# Shaping a nanobody against a bacterial SRPBCC protein

The target is a bacterial SRPBCC domain-containing protein.

Target sequence: MKVVEVRRTIDAPPGKVWAILTDAKALQSSRLGITRIEGDIAPGSRFKLWAEVSPDRAFSLRVAECEANRHMVWEGGMPLGLFTGRRHYHLTPAGGGTELHIREEFTGLLSGLIWKSMPDLNPAFNQMADGVKRLAEGGRVEP

Starting nanobody (VHH) sequence: DVQLQASGGGSVQAGGSLRLSCVASQNIDIFQVMGWYRQVPGSQRERVALISRDATEYAGSVEGRFTISRDNAKNSIYLQMNNLKPEDSAVYYCRAIDDNDYWGQGTQVTVSS

Modelled complex:
């Protein structure tokens, strides 16, 4: 199993952080490394996501788990257990703020080959976490 | 719909070479993994060679003799098979995988001693 993860302490309540993570428009327009989202980020929904690290290929994702203001999982990959990516978002209240933990786990029969082909994902994870923190802490929607 | 067309099979004597081609009906950049499998009658399909971007993986029995490659401009992958042995005789199948799993029709390779 291969893992990429990032943590941030955010000076905003979990509800505000959650609203950003479930707002497809905000996620694709705020330089988080996401260029386009088609569909809604809601319990049980499916959506497509394009990222700067792979601009020509959409990731087909499902919101596999969703507990408002606490935890969400985006799941995608290949059928038949060949490859699965599960991205966990955990929000933990911390003295009026939030600890955000983003963790993605890669599993499956082809995960070793696919992992070797992937770029380093740490910059993209840091970019996303920093962007969510910036928006939640009152980063202006203006211009 | 994705269609994969495999070609290049044939009969060759042991020690010879063949090159298989697999042409996809659309841009192969969308597939996370492509590759070649082979099957002899009465057996399951076995992995021969896989490619994901720049990373490759080979079955031990073909390593050093077979080379997988891709050409995005032609929507194709290839399998160069050198120093062929009778045990390489099989139907060879092209496979492409993203959030779906696609197989081409097979192409027969027959290696005579």

The site on the target includes a largely polar stretch from Asp56 to Ser60, a mostly hydrophobic loop around Met78 and Leu82, and a helix bearing Leu113, Ile114, Lys116 and Ser117, with Leu110 nearby. Numbering runs sequentially along each chain and follows no antibody scheme.

All structures and binding outcomes here are computed predictions, not measurements. Each trial makes substitutions in the working design, the best nanobody so far, and is compared with it.

## Trial 1

Problem: In the binder's CDR2, Ser52 touches target Leu113 and hydrogen-bonds to target Ser117. In CDR3, Asp99 hydrogen-bonds to target Ser60. What do Ser52→Ala and Asp99→Glu do?

Solution: The pair is expected to help, and both enter the working design. Ala52 gives up its hydrogen bond but stays against Leu113, the longer Glu99 still bonds to Ser60, and binder Thr56 gains a backbone hydrogen bond to target Lys116. The serine hydroxyl appears dispensable, though neither substitution can be credited alone.

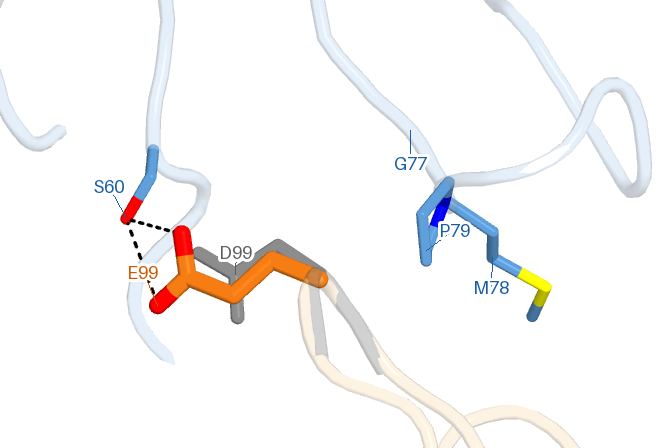
Asp99→Glu beside target Ser60 and Met78, with the old side chain gray, the new one orange and target residues blue. The close-ups each come from a single predicted structure, whose polar contacts are dashed; only those that persist from model to model count as bonds in the text.

## Trial 2

Problem: Val33 in CDR1 contacts target Met78, Leu110, Leu113 and Ile114. Ala52 meets target Leu113, Arg53 lies against target Ser117, and Asp98 skims the target's Met78 loop. How do Val33→Ser, Ala52→Val, Arg53→Gln and Asp98→Thr fare?

Solution: They bring a large predicted loss, with no reliable binding arrangement. One plausible cause is that polar serine poorly replaces valine among hydrophobic neighbours.

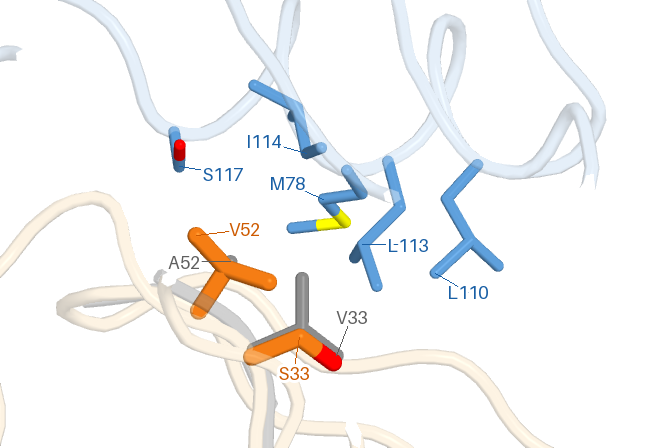
Val33→Ser and Ala52→Val laid onto the earlier pose, near target Met78, Leu113 and Ser117.

## Trial 3

Problem: Ala52 rests on target Leu113, while Asp98 grazes target Gly77, Met78 and Pro79. What follows from Ala52→Leu and Asp98→Leu?

Solution: This is expected to hurt badly, and the nanobody cannot be placed with confidence. Position 52 may lack room for leucine beside the helix, although the change at 98 could also contribute.

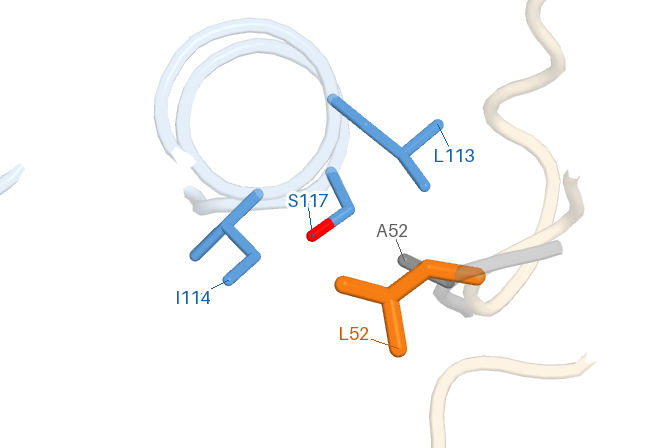
Ala52→Leu beside target Leu113, Ile114 and Ser117.

## Trial 4

Problem: In CDR3, Ile97 sits against target Met78 and Leu82, and Asp98 brushes the same loop. What is the effect of Ile97→Val and Asp98→Glu?

Solution: The predicted loss is large, and no dependable complex emerges. Both substitutions preserve chemical character, so length may matter: valine could underfill the hydrophobic contact, or glutamate could push charge toward it.

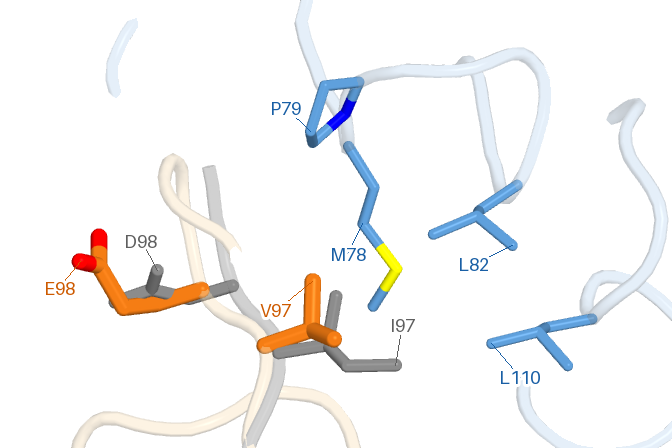
Ile97→Val and Asp98→Glu laid onto the earlier pose, near target Met78, Pro79 and Leu82.

## Trial 5

Problem: Ile30 in CDR1 only just reaches target Arg57, and Arg95 in CDR3 grazes target Leu82. What happens with Ile30→Phe and Arg95→Ile?

Solution: A large loss is predicted. Both new side chains remain peripheral, but the nanobody shifts, gaining contacts with target Leu110 and Pro79. Binder Val33 and Leu50 leave target Leu113, and binder Gln32 leaves target Ile114, suggesting that the new contacts poorly replace the old hold on the helix.

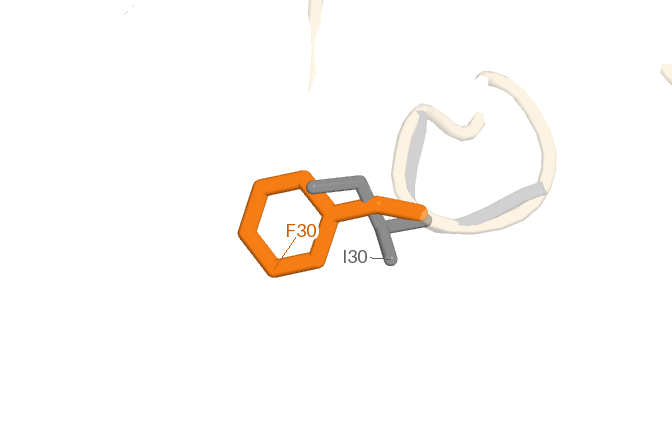
Ile30→Phe with the old binder laid onto the new pose and no target residue near enough to draw.

## Trial 6

Problem: Gln32 in CDR1 touches target Arg57, Met78 and Ile114, and Ala55 in CDR2 meets target Lys116 and Ser117. How do Gln32→Tyr and Ala55→Val fare?

Solution: They give a predicted gain and join the working design. Tyr32 contacts target Arg57, Gly77, Met78 and Phe83, while Val55 adds target Leu113. Binder Leu50 reaches target Leu110, although Thr56 loses its backbone bond. Broader nonpolar contact from either substitution may explain the gain.

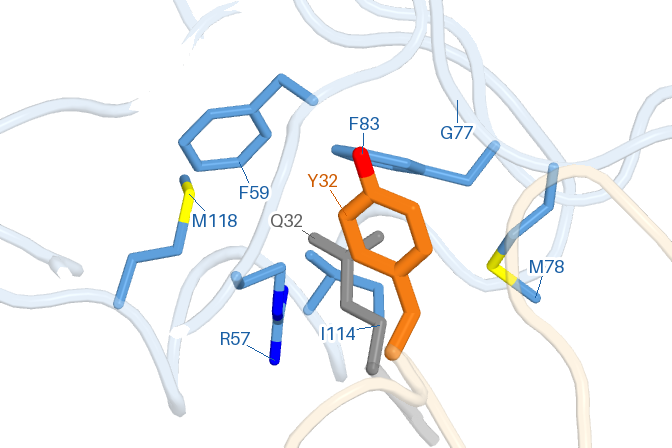
Gln32→Tyr among target Arg57, Gly77, Met78 and Phe83.

## Trial 7

Problem: Tyr32 spans target Arg57, Gly77, Met78 and Phe83, and Ile97 meets target Met78 and Leu82. What do Tyr32→Ser and Ile97→Val do?

Solution: They are expected to hurt severely, leaving the placement uncertain. Shrinking both side chains probably uncovers hydrophobic surface around target Met78.

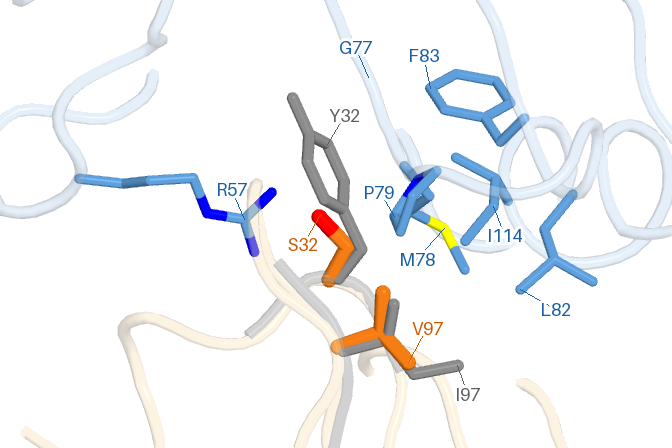
Tyr32→Ser and Ile97→Val laid onto the earlier pose, near target Arg57, Met78 and Leu82.

## Trial 8

Problem: Arg53 hydrogen-bonds to the backbone of target Ser117 and lies near the like-charged target Arg57. Ile97 touches target Met78 and Leu82. What comes of Arg53→Gly and Ile97→Leu?

Solution: The result is a predicted loss. Gly53 scarcely reaches Ser117, and Leu97 keeps Met78 but loses Leu82. Binder Tyr32, Val33 and Leu50 also shed contacts. Any relief of charge repulsion seems outweighed by the missing hydrogen bond and looser packing.

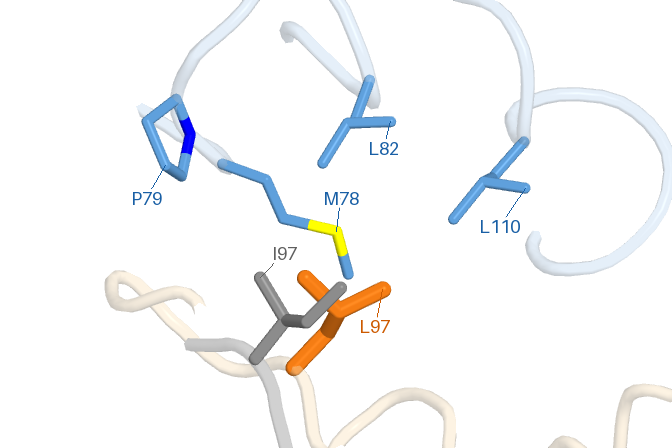
Ile97→Leu beside target Met78, Leu82 and Leu110.

## Trial 9

Problem: Val55 lies along target Leu113, Lys116 and Ser117, while Asn100 in CDR3 brushes target Pro79. How does the design respond to Val55→Leu and Asn100→Ile?

Solution: It suffers a large predicted loss and has no trustworthy bound structure. Leucine may be too long for a spot that accepts alanine and valine, though Ile100 could share the blame.

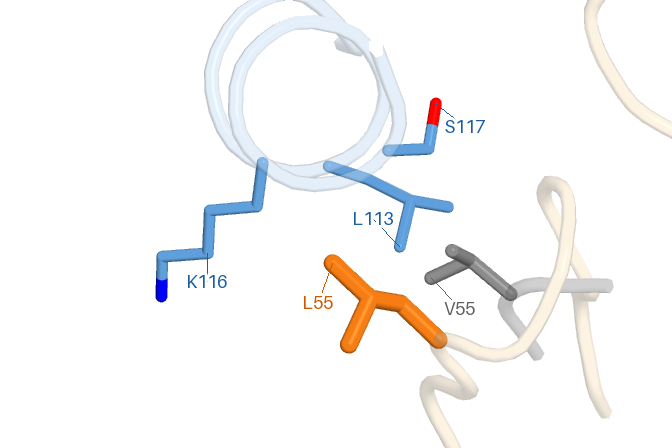
Val55→Leu beside target Leu113, Lys116 and Ser117.

## Trial 10

Problem: Tyr32 touches target Arg57, Gly77, Met78 and Phe83, and Val33 meets target Met78, Leu113 and Ile114. What follows from Tyr32→Glu and Val33→Met?

Solution: The pair is expected to hurt greatly, and the model settles on no clear interface. Despite the nearby positive Arg57, glutamate may sit poorly against Met78 and Phe83, and methionine may overfill valine's space.

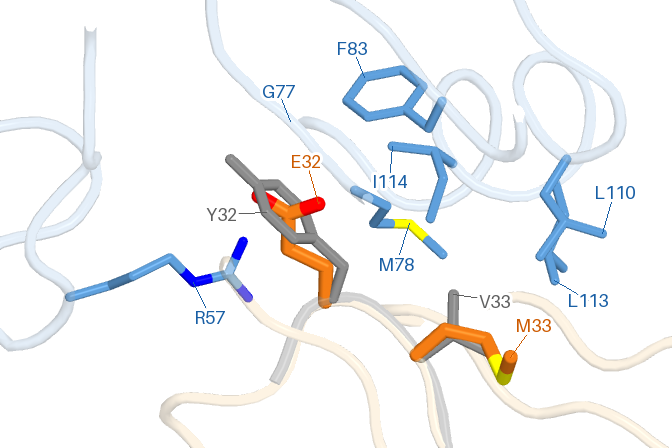
Tyr32→Glu and Val33→Met laid onto the earlier pose, near target Arg57, Met78 and Leu113.

## Trial 11

Problem: Tyr32 and Ile97 both contact target Met78, while Arg53 and Val55 both contact target Ser117. What do Tyr32→Ile, Arg53→Asn, Val55→Ala and Ile97→Leu do together?

Solution: A loss is predicted. Asn53 preserves the bond to Ser117's backbone, but Ile32 trades target Gly77 and Phe83 for Ile114, Ala55 loses target Leu113, and Leu97 loses target Leu82. That last loss echoes trial 8, suggesting that the branching of residue 97 matters.

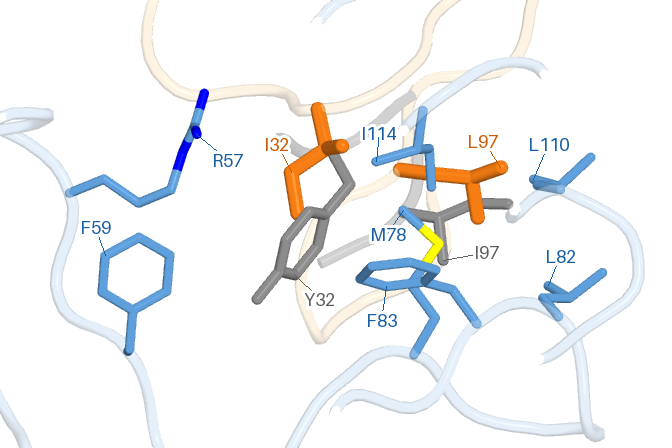
Tyr32→Ile and Ile97→Leu near target Arg57, Met78, Leu82 and Ile114.

## Trial 12

Problem: Phe31 in CDR1 makes a backbone hydrogen bond to target Arg57, which Tyr32 also touches. Val55 meets the target helix, and Glu99 bonds to target Ser60. How do Phe31→Tyr, Tyr32→Ile, Val55→Phe and Glu99→Gln fare?

Solution: The set produces a large predicted loss, without a credible docking position. A phenyl ring at 55 may crowd the helix, but there are no contacts to confirm this.

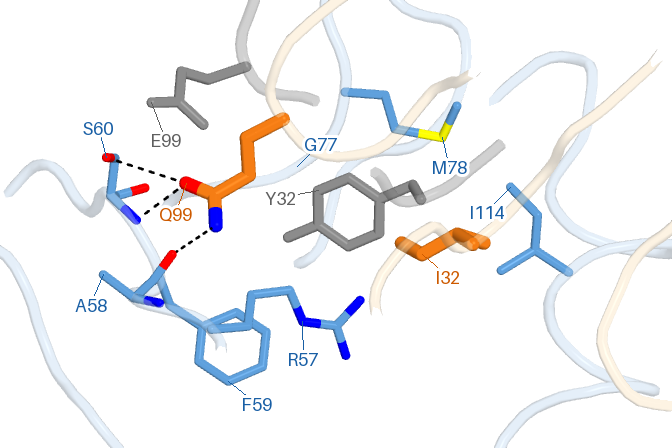
Tyr32→Ile and Glu99→Gln near target Arg57, Ser60 and Met78.

## Trial 13

Problem: Ala52 touches target Leu113, while Asp98, Asn100 and Asp101 in CDR3 skim the loop around target Pro79. What happens with Ala52→Gly, Asp98→Asn, Asn100→Gly and Asp101→Ile?

Solution: These are expected to hurt substantially, and the binding geometry is unresolved. Glycine removes the methyl group facing Leu113, and the added flexibility may unsettle both binder loops.

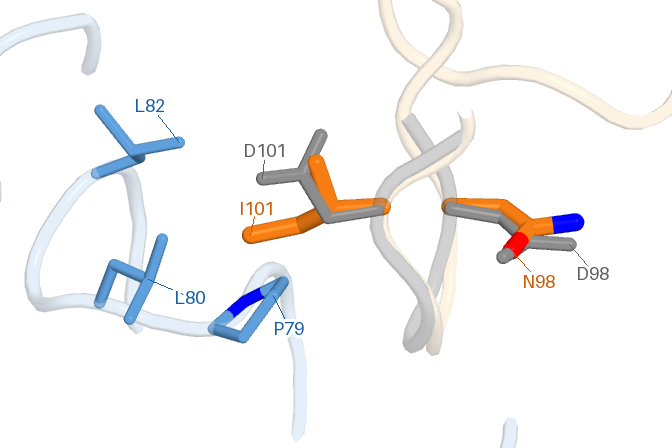
Asp101→Ile and Asp98→Asn laid onto the earlier pose, near target Pro79, Leu80 and Leu82.

## Trial 14

Problem: Ile30 and Phe31 adjoin target Arg57, Leu50 in CDR2 contacts target Leu110 and Leu113, and Arg95 grazes target Leu80 and Leu82. What is the effect of Ile30→Tyr, Phe31→Tyr, Leu50→Val and Arg95→Tyr?

Solution: The predicted loss is large. None of the new tyrosines holds a consistent contact, and Val50 keeps only Leu113. Binder Tyr32 loses target Gly77 and Phe83, and Val33 loses target Leu113. The set apparently loosens central packing, with little return from binder Glu57 reaching Leu113.

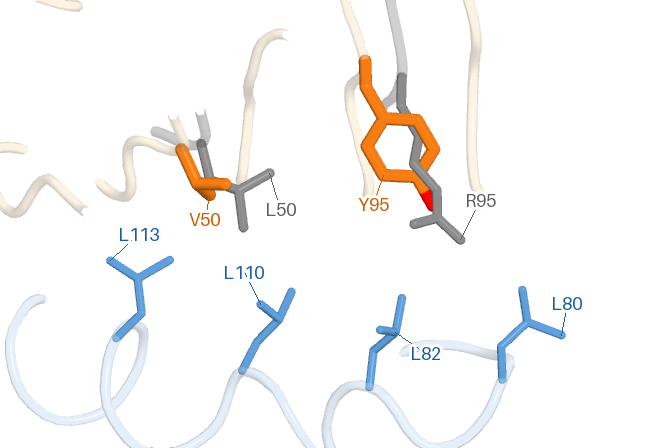
Leu50→Val and Arg95→Tyr near target Leu80, Leu82, Leu110 and Leu113.

## Trial 15

Problem: Arg53 bonds to the backbone of target Ser117, and Arg95 lightly touches target Leu80 and Leu82. What comes of Arg53→Thr and Arg95→Ile?

Solution: They are expected to hurt badly. Thr53 has no lasting contact, and the nanobody shifts toward target Leu82, Leu109 and Leu110, costing Tyr32 and Val33 contacts. Trial 5 also pairs Arg95→Ile with a shift, so Arg95 may indirectly support the binding orientation.

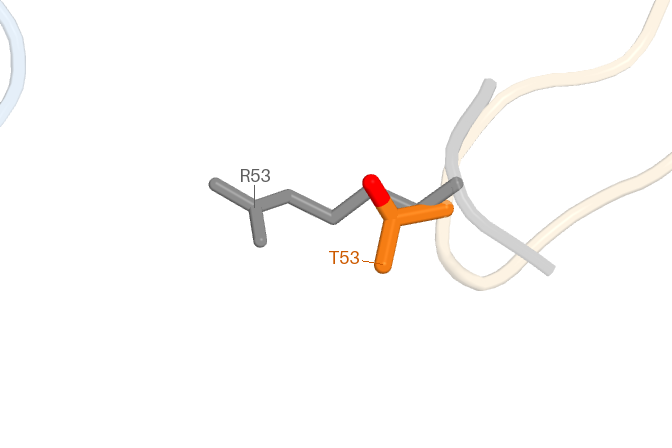
Arg53→Thr with the old binder laid onto the new pose and no target residue within drawing range.

## Trial 16

Problem: Phe31 and Tyr32 both engage target Arg57, with Tyr32 also covering the target's Met78 loop, which Asp98 and Asp101 brush. How do Phe31→Trp, Tyr32→Leu, Asp98→Tyr and Asp101→Glu fare?

Solution: They yield a predicted loss. Tyr98 lies against Arg57 and bonds to the backbone of target Ala58, while Glu101 stays marginal. Trp31 and Leu32 make no stable contact, so the additions in CDR3 seem not to repay the losses in CDR1.

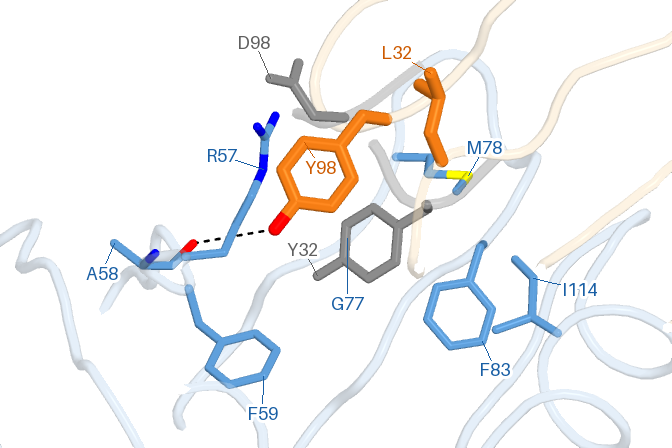
Tyr32→Leu and Asp98→Tyr near target Arg57, Ala58 and Met78.

## Trial 17

Problem: Ile30 grazes target Arg57, while Val33, Leu50 and Val55 gather around target Leu113. What follows from Ile30→Thr, Val33→Leu, Leu50→Met and Val55→Phe?

Solution: A large loss is predicted, with no convincing complex. The residues around Leu113 stay hydrophobic, so excess bulk or altered shape is a likely cause.

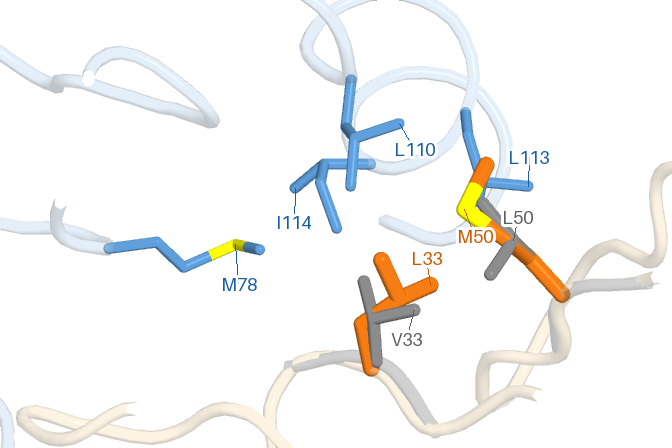
Val33→Leu and Leu50→Met laid onto the earlier pose, near target Met78, Leu110, Leu113 and Ile114.

## Trial 18

Problem: Asp29 in CDR1 brushes target Arg57, and Tyr32 contacts target Arg57, Gly77, Met78 and Phe83. Val55 meets the target helix, and Asp98 skims the Met78 loop. What do Asp29→Leu, Tyr32→Pro, Val55→Ala and Asp98→Asn do?

Solution: They are expected to help, and all are kept. Leu29 rests against target Asp56, Pro32 retains Arg57 and Met78, Ala55 retains target Lys116 and Ser117, and Asn98 remains peripheral. Binder Leu50 loses target Leu110, and Glu99 loses its hydrogen bond to target Ser60, so contacts alone do not explain the gain. Removing negative charge near Asp56 may contribute, as may proline stiffening CDR1.

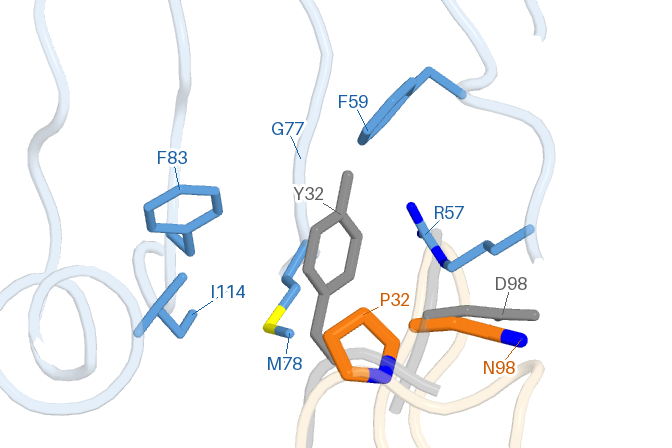
Tyr32→Pro and Asp98→Asn near target Arg57, Gly77 and Met78.

## The resulting design

The working design from trial 18 is the best overall, a large predicted gain over the start, with a confidently modelled interface. It carries Asp29→Leu, Gln32→Pro, Ser52→Ala, Asp98→Asn and Asp99→Glu, while position 55 is back to alanine.

Final sequence: DVQLQASGGGSVQAGGSLRLSCVASQNILIFPVMGWYRQVPGSQRERVALIARDATEYAGSVEGRFTISRDNAKNSIYLQMNNLKPEDSAVYYCRAINENDYWGQGTQVTVSS

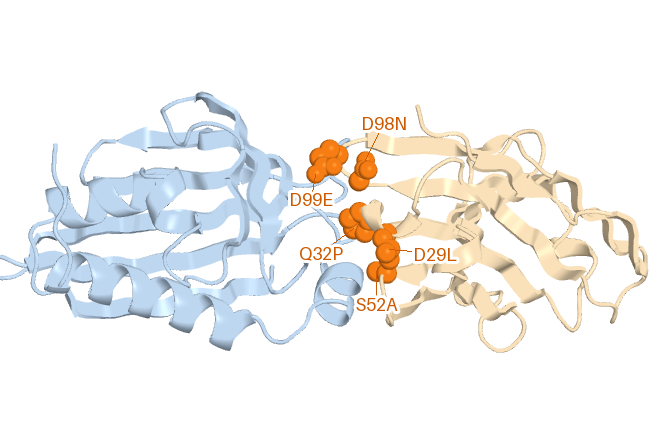
The final complex, with the target pale blue, the binder pale orange and side chains that differ from the start as orange spheres.

## What this target wants from a binder

The predictions favor a closely fitted hydrophobic centre. Binder Val33 sits between target Met78 and the helix, Leu50 and Ala52 meet target Leu113, and Ile97 reaches both Met78 and Leu82. Along the helix, they favor alanine or valine at binder position 55 and a residue at 53, here arginine, that can hydrogen-bond to the backbone of target Ser117.

Toward the polar edge, the favored combination places binder Leu29 against target Asp56, while Glu99 forms a salt bridge with target Arg57 and touches Ser60. Both proline and tyrosine at binder position 32 appear in predicted gains, each contacting target Arg57 and Met78, so size alone does not decide that position.

The predictions argue against enlarging binder Ala52, exceeding valine's size at 55, or replacing Val33, Ile97 or the lightly contacting Arg95. Because every trial combines substitutions, these preferences are inferences from recurring patterns, and any single one remains untested on its own.